Client: My target is a bacterial molybdopterin synthase catalytic subunit: MIEIVSEKIDITKILQSVEDNSAGGIDMFIGTTRDNSKGKSVLRLEYEAYIPMALKKMNEIAGEAKTRWNIKKISLVHRIGKVEIGEASIVIAVSSPHRKEAFEACRYAIDTLKKIVPIWKKEFFEDGEVWVDAREEKILS

The starting design is a 66-residue minibinder: MTLKQKKKIAEYMMEALYELYREVTKLLDEEDNEELEYVHAKLFAIIRAFFSFMRKNGLPDDEENQ

Structure prediction before any mutation:
């Protein structure tokens, strides 16, 4: 399951999408929205994506993960639009025969997604807003 | 130039800008470099500005006709 959604992420559906009777483990990364960033209170987030390319890159990540590790299934789901504090913005799930491959493929998928997928986060503070670079460089608005 | 041609060029330019940004990201993953980090940040700013411009002009078309 490779999706970009504008609604609250259905984590149970994603978990079910990677179930496999030949898998001995599932690893899941849930990226949640924190109420602070670099010492400031975050009021809310908004995500934008260049959707055609974002889906293409997410599929490439999934394909590479399957090539590099003995995994059964992988799902990547990212939310766009307004995301409230504490809600999930990204969920990645990986199933594999053994836990090591699931951990490694899941780590690869989230790290690579943050680097190469054209999805951008805007953080809203009391005193302004800023677009955040995936490498966490300072971006002054 | 027609509206179709302008849209195709903008989409090509957005993809090219992002691919360049991605290549710089790969270089930084292999070796830390403060000057290249600066270039990376400037590329991000350009991409954001160009995407904002595209959005204001109805690009990319993000719905299929029904």
């Amino acid at each position: 399951m490779i999706e970009i959604v504008s609604e609250k992420i259905d984590i149970t559906k994603i978990l079910q999408s990677v179930e496999d009777n030949s898998a001995g483990g599932i690893d899941m990364f849930i990226g949640t929205t924190r109420d602070n960033s670099k010492g400031k209170s975050v009021l809310r987030l908004e995500y934008e994506a260049y959707i055609p390319m974002a889906l293409k890159k997410m599929n490439e990540i999934a394909g590479e993960a399957k090539t590099r590790w003995n995994i059964k299934k992988i799902s990547l789901v990212h939310r766009i639009g307004k995301v409230e504090i504490g809600e999930a913005s990204i969920v990645i799930a990986v199933s594999s025969p053994h836990r090591k491959e699931a951990f490694e493929a899941c780590r690869y998928a989230i790290d690579t997604l943050k680097k190469i997928v054209p999805i951008w986060k805007k953080e809203f503070f009391e005193d302004g807003e800023v677009w955040v670079d995936a490498r966490e460089e300072k971006i002054l608005s | 130039m027609t509206l179709k041609q302008k849209k195709k060029i903008a989409e090509y330019m957005m993809e090219a800008l992002y691919e360049l940004y991605r290549e710089v990201t790969k270089l930084l993953d292999e070796e830390d470099n403060e000057e290249l980090e600066y270039v990376h940040a400037k590329l991000f700013a350009i991409i954001r500005a160009f995407f904002s411009f595209m959005r204001k002009n109805g690009l990319p078309d993000d719905e299929e006709n029904q």

What does the site look like?

Consultant: Two binder helices cover a hydrophobic patch on the target. From helix 1, M14 lies against target Y50 and W120, while Y18 nestles among M53, I116, V117, P118 and W120. From helix 2, F44, I47, R48 and F51 also gather around target W120. Salt bridges reach the target's E48, K57, K115 and R135. All structures and binding outcomes here are predictions, with no measurements behind them.

Client: For the first trial, what does E11->I do to affinity?

Consultant: It reduces predicted affinity. Binder E11, in helix 1, only grazes target Y50, yet with isoleucine there is no reliable bound structure. So faint a contact doesn't explain the loss. The starting design remains the parent, meaning the best design so far, on which each trial builds.

Client: Would the I47->Y variant bind more weakly than the parent, or more strongly?

Consultant: More weakly, by prediction. Binder I47, in helix 2, rests against target W120, and the variant cannot be placed with confidence. Tyrosine may be too bulky or polar for that space. I47 stays.

Client: Is binding diminished in the L28->W variant?

Consultant: Yes, modelled binding is diminished. Binder L28, in helix 1, leans on target R135. With tryptophan the docking becomes uncertain, so it is only an inference that the large ring crowds the arginine. The parent keeps L28.

Client: Before moving on, how do those side chains compare with the originals?

Consultant: Isoleucine removes a negative charge, while tyrosine and tryptophan replace compact aliphatic groups with flat rings.

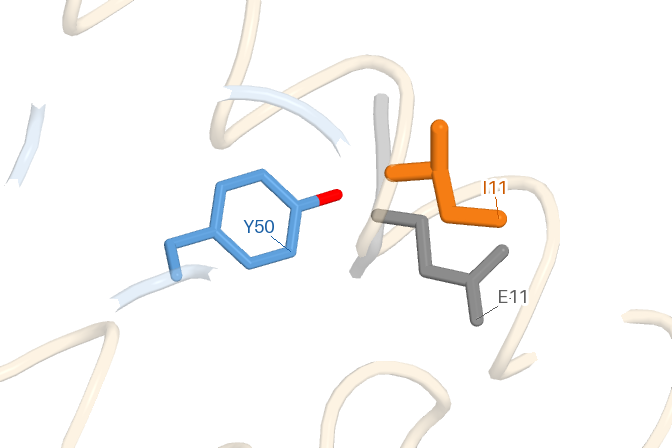
E11->I near target Y50, with the old side chain gray, the new one orange and target residues blue. These views use one predicted model apiece and draw its polar contacts as dashes; only those that persist from model to model count as bonds in the text.



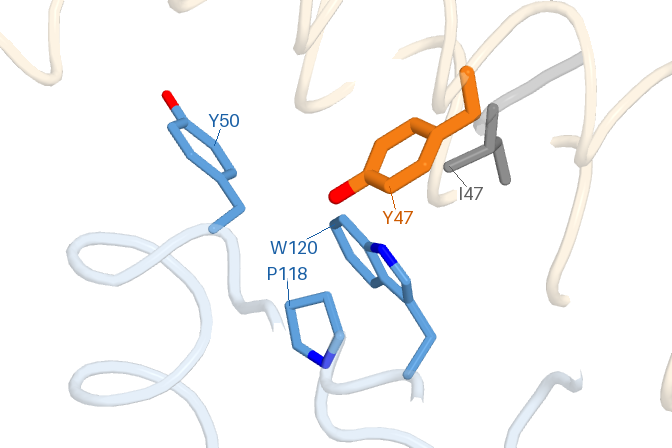
I47->Y with target Y50, P118 and W120.



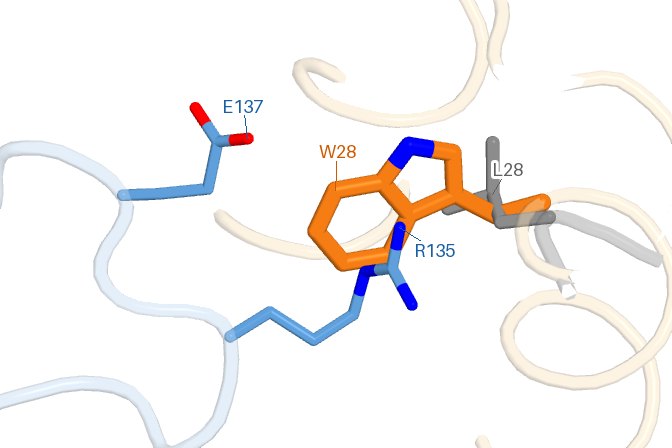
L28->W laid onto the parent's pose, with target R135 and E137.

Client: Would you expect R22->I to help this binder engage the target?

Consultant: Yes, it is expected to help. Binder R22, in helix 1, touches target I116 but holds a positive charge near target K57. Isoleucine keeps the I116 contact, probably relieving the repulsion while offering a suitably nonpolar surface. This variant becomes the parent.

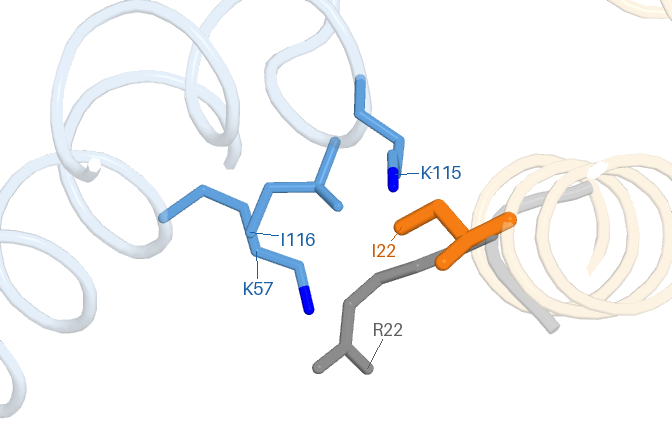
R22->I with target K57, K115 and I116.

Client: Quick sanity check on E64->L: gain, loss, or wash?

Consultant: A predicted gain. Position 64 is in a binder loop, and neither glutamate nor leucine holds a lasting contact with the target, so the interface offers no explanation. The mutation is carried forward.

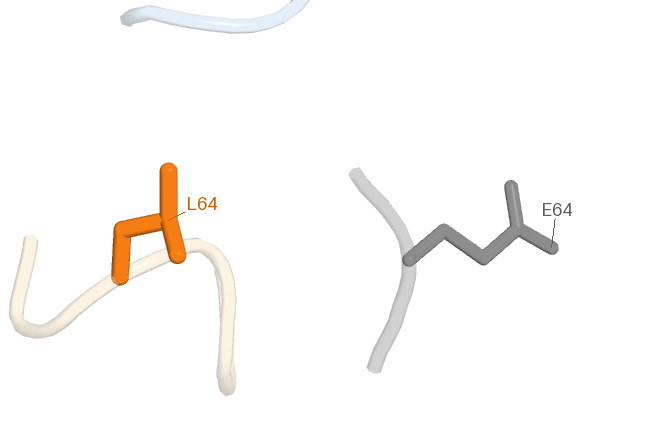
E64->L, with the old binder laid onto the new pose and no target residue close enough to draw.

Client: Basic question, but what does T25->Q do to affinity?

Consultant: It leaves computed affinity about the same. Binder T25, in helix 1, has no consistent partner, whereas glutamine hydrogen-bonds to the backbone of target K115. Binder Y18 also gains a bond to the backbone of target I116. New hydrogen bonds may only repay the cost of taking polar groups out of water. T25 stays.

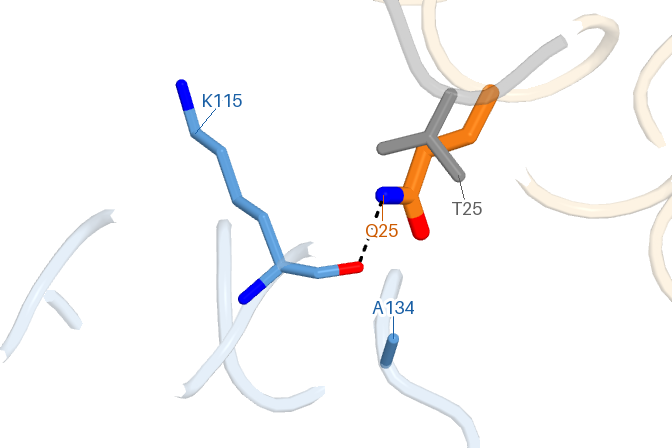
T25->Q with target K115 and A134.

Client: Would R48->F make binding weaker or stronger?

Consultant: Much weaker, the prediction says. Binder R48, in helix 2, forms a salt bridge with target E48 and lies against target W120 and W131. The variant has no trustworthy bound arrangement. Arginine probably suits this spot because it offers both a charge for the acid and a flat surface for the rings, and phenylalanine supplies only the latter. R48 stays.

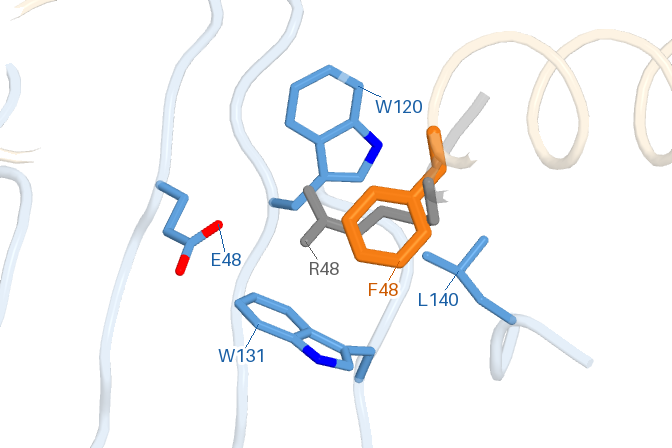
R48->F with target E48, W120, W131 and L140.

Client: Does Q66->L diminish binding?

Consultant: No, predicted binding is essentially unchanged. The binder's last residue makes no stable target contact as either glutamine or leucine. Binder R55 picks up packing against target E48, without evident benefit. The parent keeps Q66.

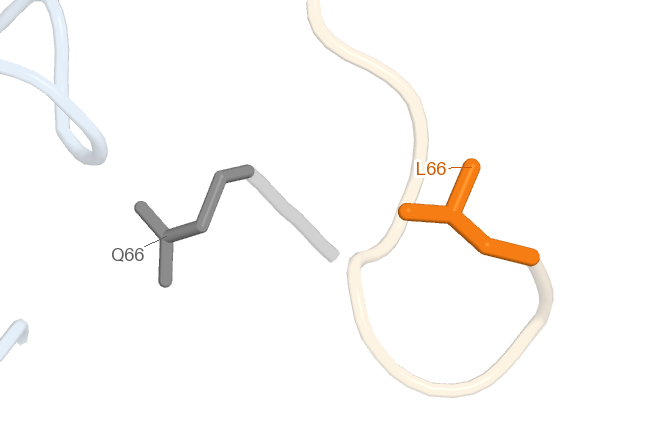
Q66->L, with the old binder laid onto the new pose and no target residue within drawing range.

Client: Would you expect M14->F to help engagement?

Consultant: Yes, it is predicted to help. Phenylalanine in helix 1 meets the same target residues as methionine did, Y50 and W120, and a rigid ring plausibly fits those aromatics better. Elsewhere, binder E15 gains packing and a hydrogen bond with target Y50, and binder T25 settles against target K115, while binder Y21 loses its hydrogen bond to target D133. F14 joins the parent.

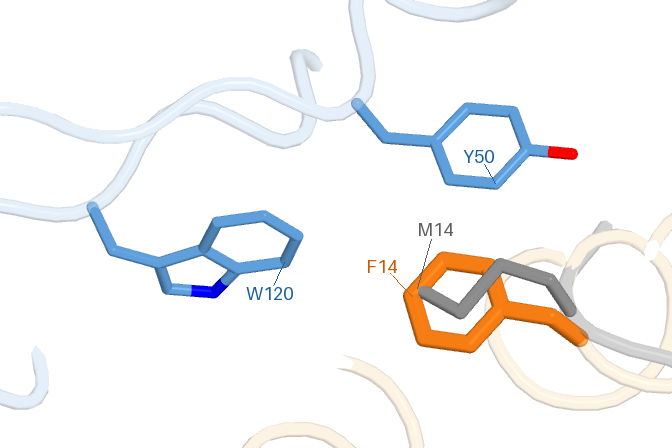
M14->F with target Y50 and W120.

Client: And A49->M on the binder: gain, loss, or wash?

Consultant: A computed wash. This helix 2 position has no regular target partner with either side chain, so the added bulk seems to go unused. A contact between binder N65 and target I51 disappears. The mutation is not kept.

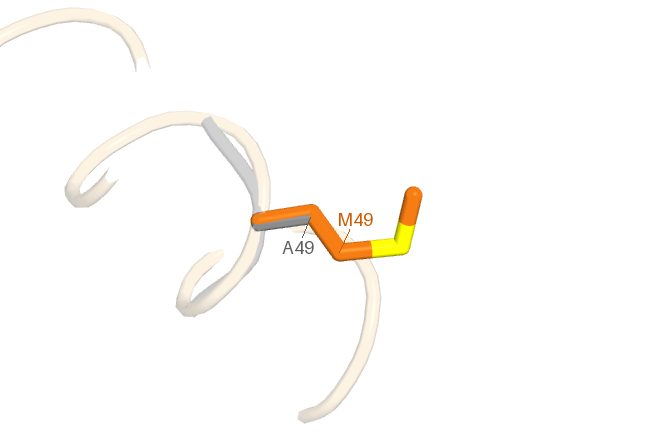
Binder A49->M, with no target residue near enough to show.

Client: What does E37->N do to affinity?

Consultant: It leaves predicted affinity roughly where it is. Binder E37, in helix 2, lies along target R135 and forms a salt bridge with it, while asparagine hardly reaches it. That bridge appears dispensable, perhaps because other binder residues also engage R135. The parent keeps E37.

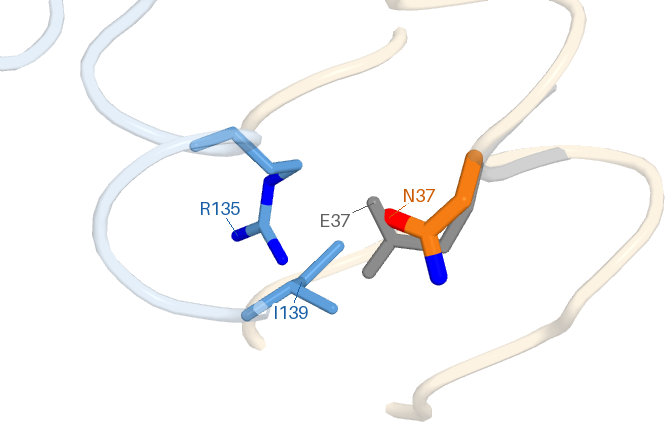
E37->N with target R135 and I139.

Client: Would a variant with both Y21->K and Y38->K bind more weakly than the parent, or more strongly?

Consultant: More strongly, as modelled. In helix 1, binder Y21 only brushes target D133, whereas lysine hydrogen-bonds to the backbone of target K115. Position 38, in helix 2, has no persistent target contact before or after, and binder F44 loses its packing against target W120. The new bond may contribute, but neither mutation is tried alone, so neither can take the credit. Both are carried forward.

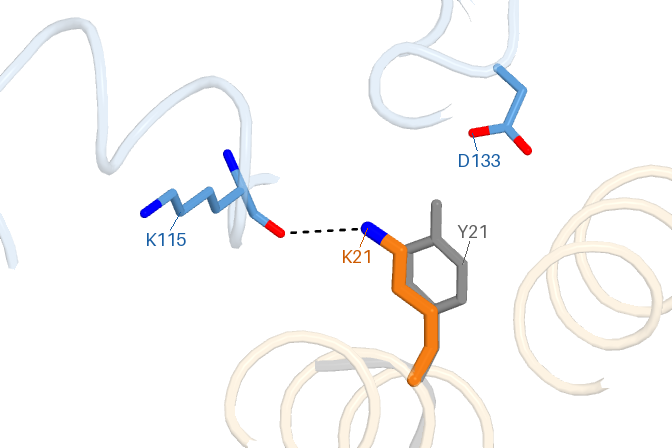
Y21->K with target K115 and D133.

Client: Is binding diminished in the Y18->W variant?

Consultant: Yes, it is predicted to fall. Tryptophan at this helix 1 position touches the same target residues as tyrosine, but its backbone hydrogen bond goes to target I116 instead of V117. Binder E15 and K21 lose their hydrogen bonds to target Y50 and K115, and binder I47 comes away from target W120.

There are gains too: binder K21 forms a salt bridge with target D133, and binder F14 and T25 reach target P118 and R135, respectively. My inference is that the larger ring shifts the interface into a poorer overall fit. Y18 stays.

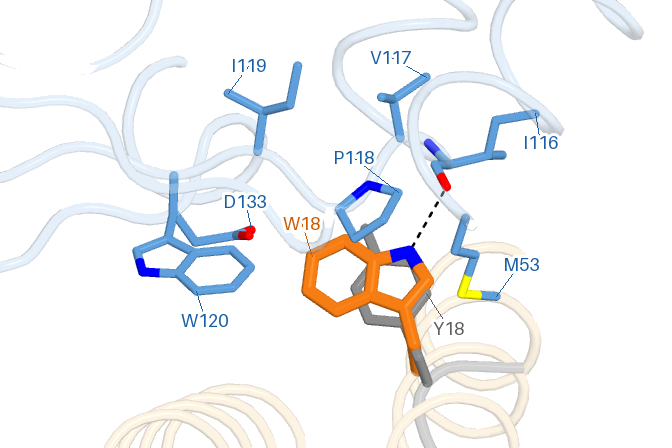
Y18->W with target residues including M53, I116, V117, P118 and W120.

Client: Would you expect E11->K together with I22->V to help?

Consultant: No, the pair is expected to hinder engagement severely. Both lie in helix 1. Lysine skims target Y50 as glutamate does, and valine still touches target I116. Binder A10 even gains a backbone hydrogen bond to target Y50, and binder F51 gains packing against target E48. These contacts don't account for the drop, and this trial alone cannot divide the blame. Neither mutation is kept.

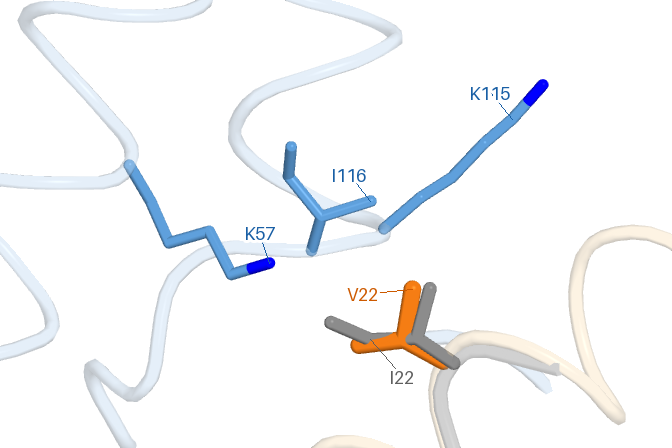
I22->V with target K57, K115 and I116.

Client: Quick check on E11->K alone: gain, loss, or wash?

Consultant: A predicted loss. The glancing contact with target Y50 persists, but binder M54 loses its packing against Y50, and binder P60 against target P52. Since isoleucine and lysine both fare worse, glutamate may matter indirectly, perhaps by stabilizing the binder's shape. The loss is smaller than with the pair, suggesting that I22->V also hurts in that setting, possibly because valine covers target I116 less fully. E11 stays.

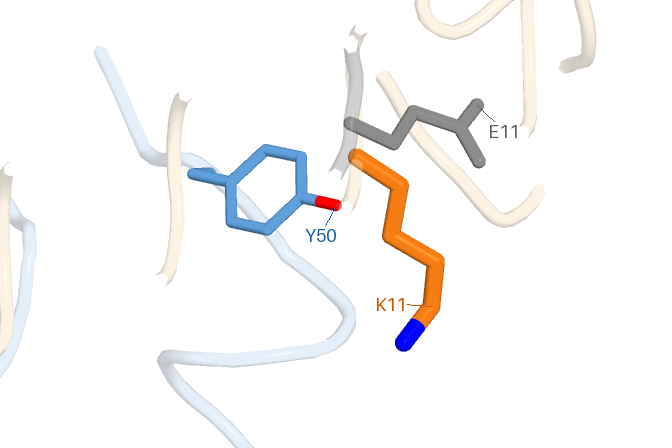
E11->K with target Y50.

Client: What does E37->D do to affinity?

Consultant: Computed affinity is about equal. Aspartate is shorter than glutamate but preserves the salt bridge from helix 2 to target R135. Together with the asparagine trial, this suggests a tolerant position. The parent is unchanged.

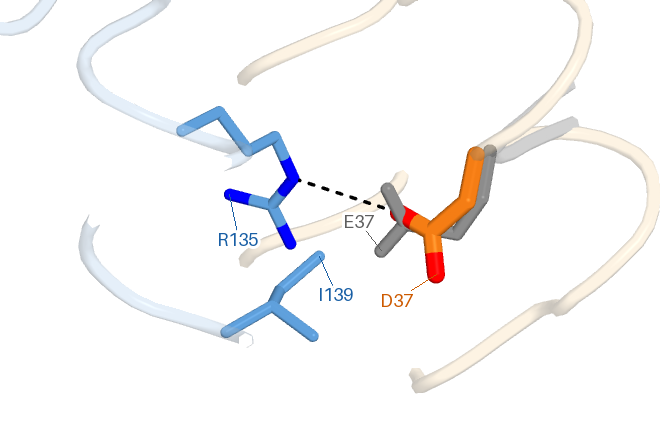
E37->D with target R135 and I139.

Client: Which design is best overall?

Consultant: The one carrying M14->F, Y21->K, R22->I, Y38->K and E64->L. It is predicted to bind far better than the start, with a confidently modelled interface: MTLKQKKKIAEYMFEALYELKIEVTKLLDEEDNEELEKVHAKLFAIIRAFFSFMRKNGLPDDELNQ

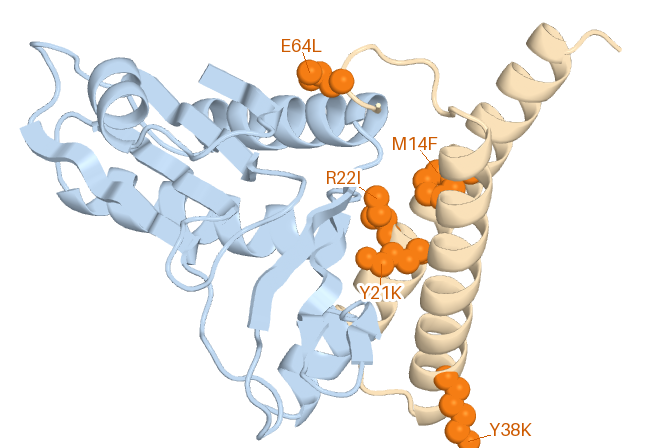
The final complex, with the target pale blue, the binder pale orange and side chains that differ from the start as orange spheres.

Client: So what does this target want from a binder?

Consultant: The predictions favor a closely fitted hydrophobic core. On binder helix 1, that means phenylalanine at 14 against target Y50 and W120, tyrosine at 18 bonding to the backbone of target V117, and isoleucine at 22 on target I116. On helix 2, I47 and F51 cover target W120, F44 meets target W131, and arginine at 48 combines packing with a salt bridge to target E48.

Around that core, the modelled charges are complementary: binder E19 pairs with target K57, binder D29 with target K115 and R135, and binder R55 with target E48, though no trial probes these pairs. Binder position 37 accepts glutamate, aspartate or asparagine. The predictions also favor binder E11, L64 and the K21 and K38 pair, for less clear reasons.

They argue against the larger rings tried at binder positions 18, 28 and 47, against phenylalanine at 48, and against a positive charge, or probably a shorter side chain, at 22. An extra hydrogen bond alone need not raise predicted affinity.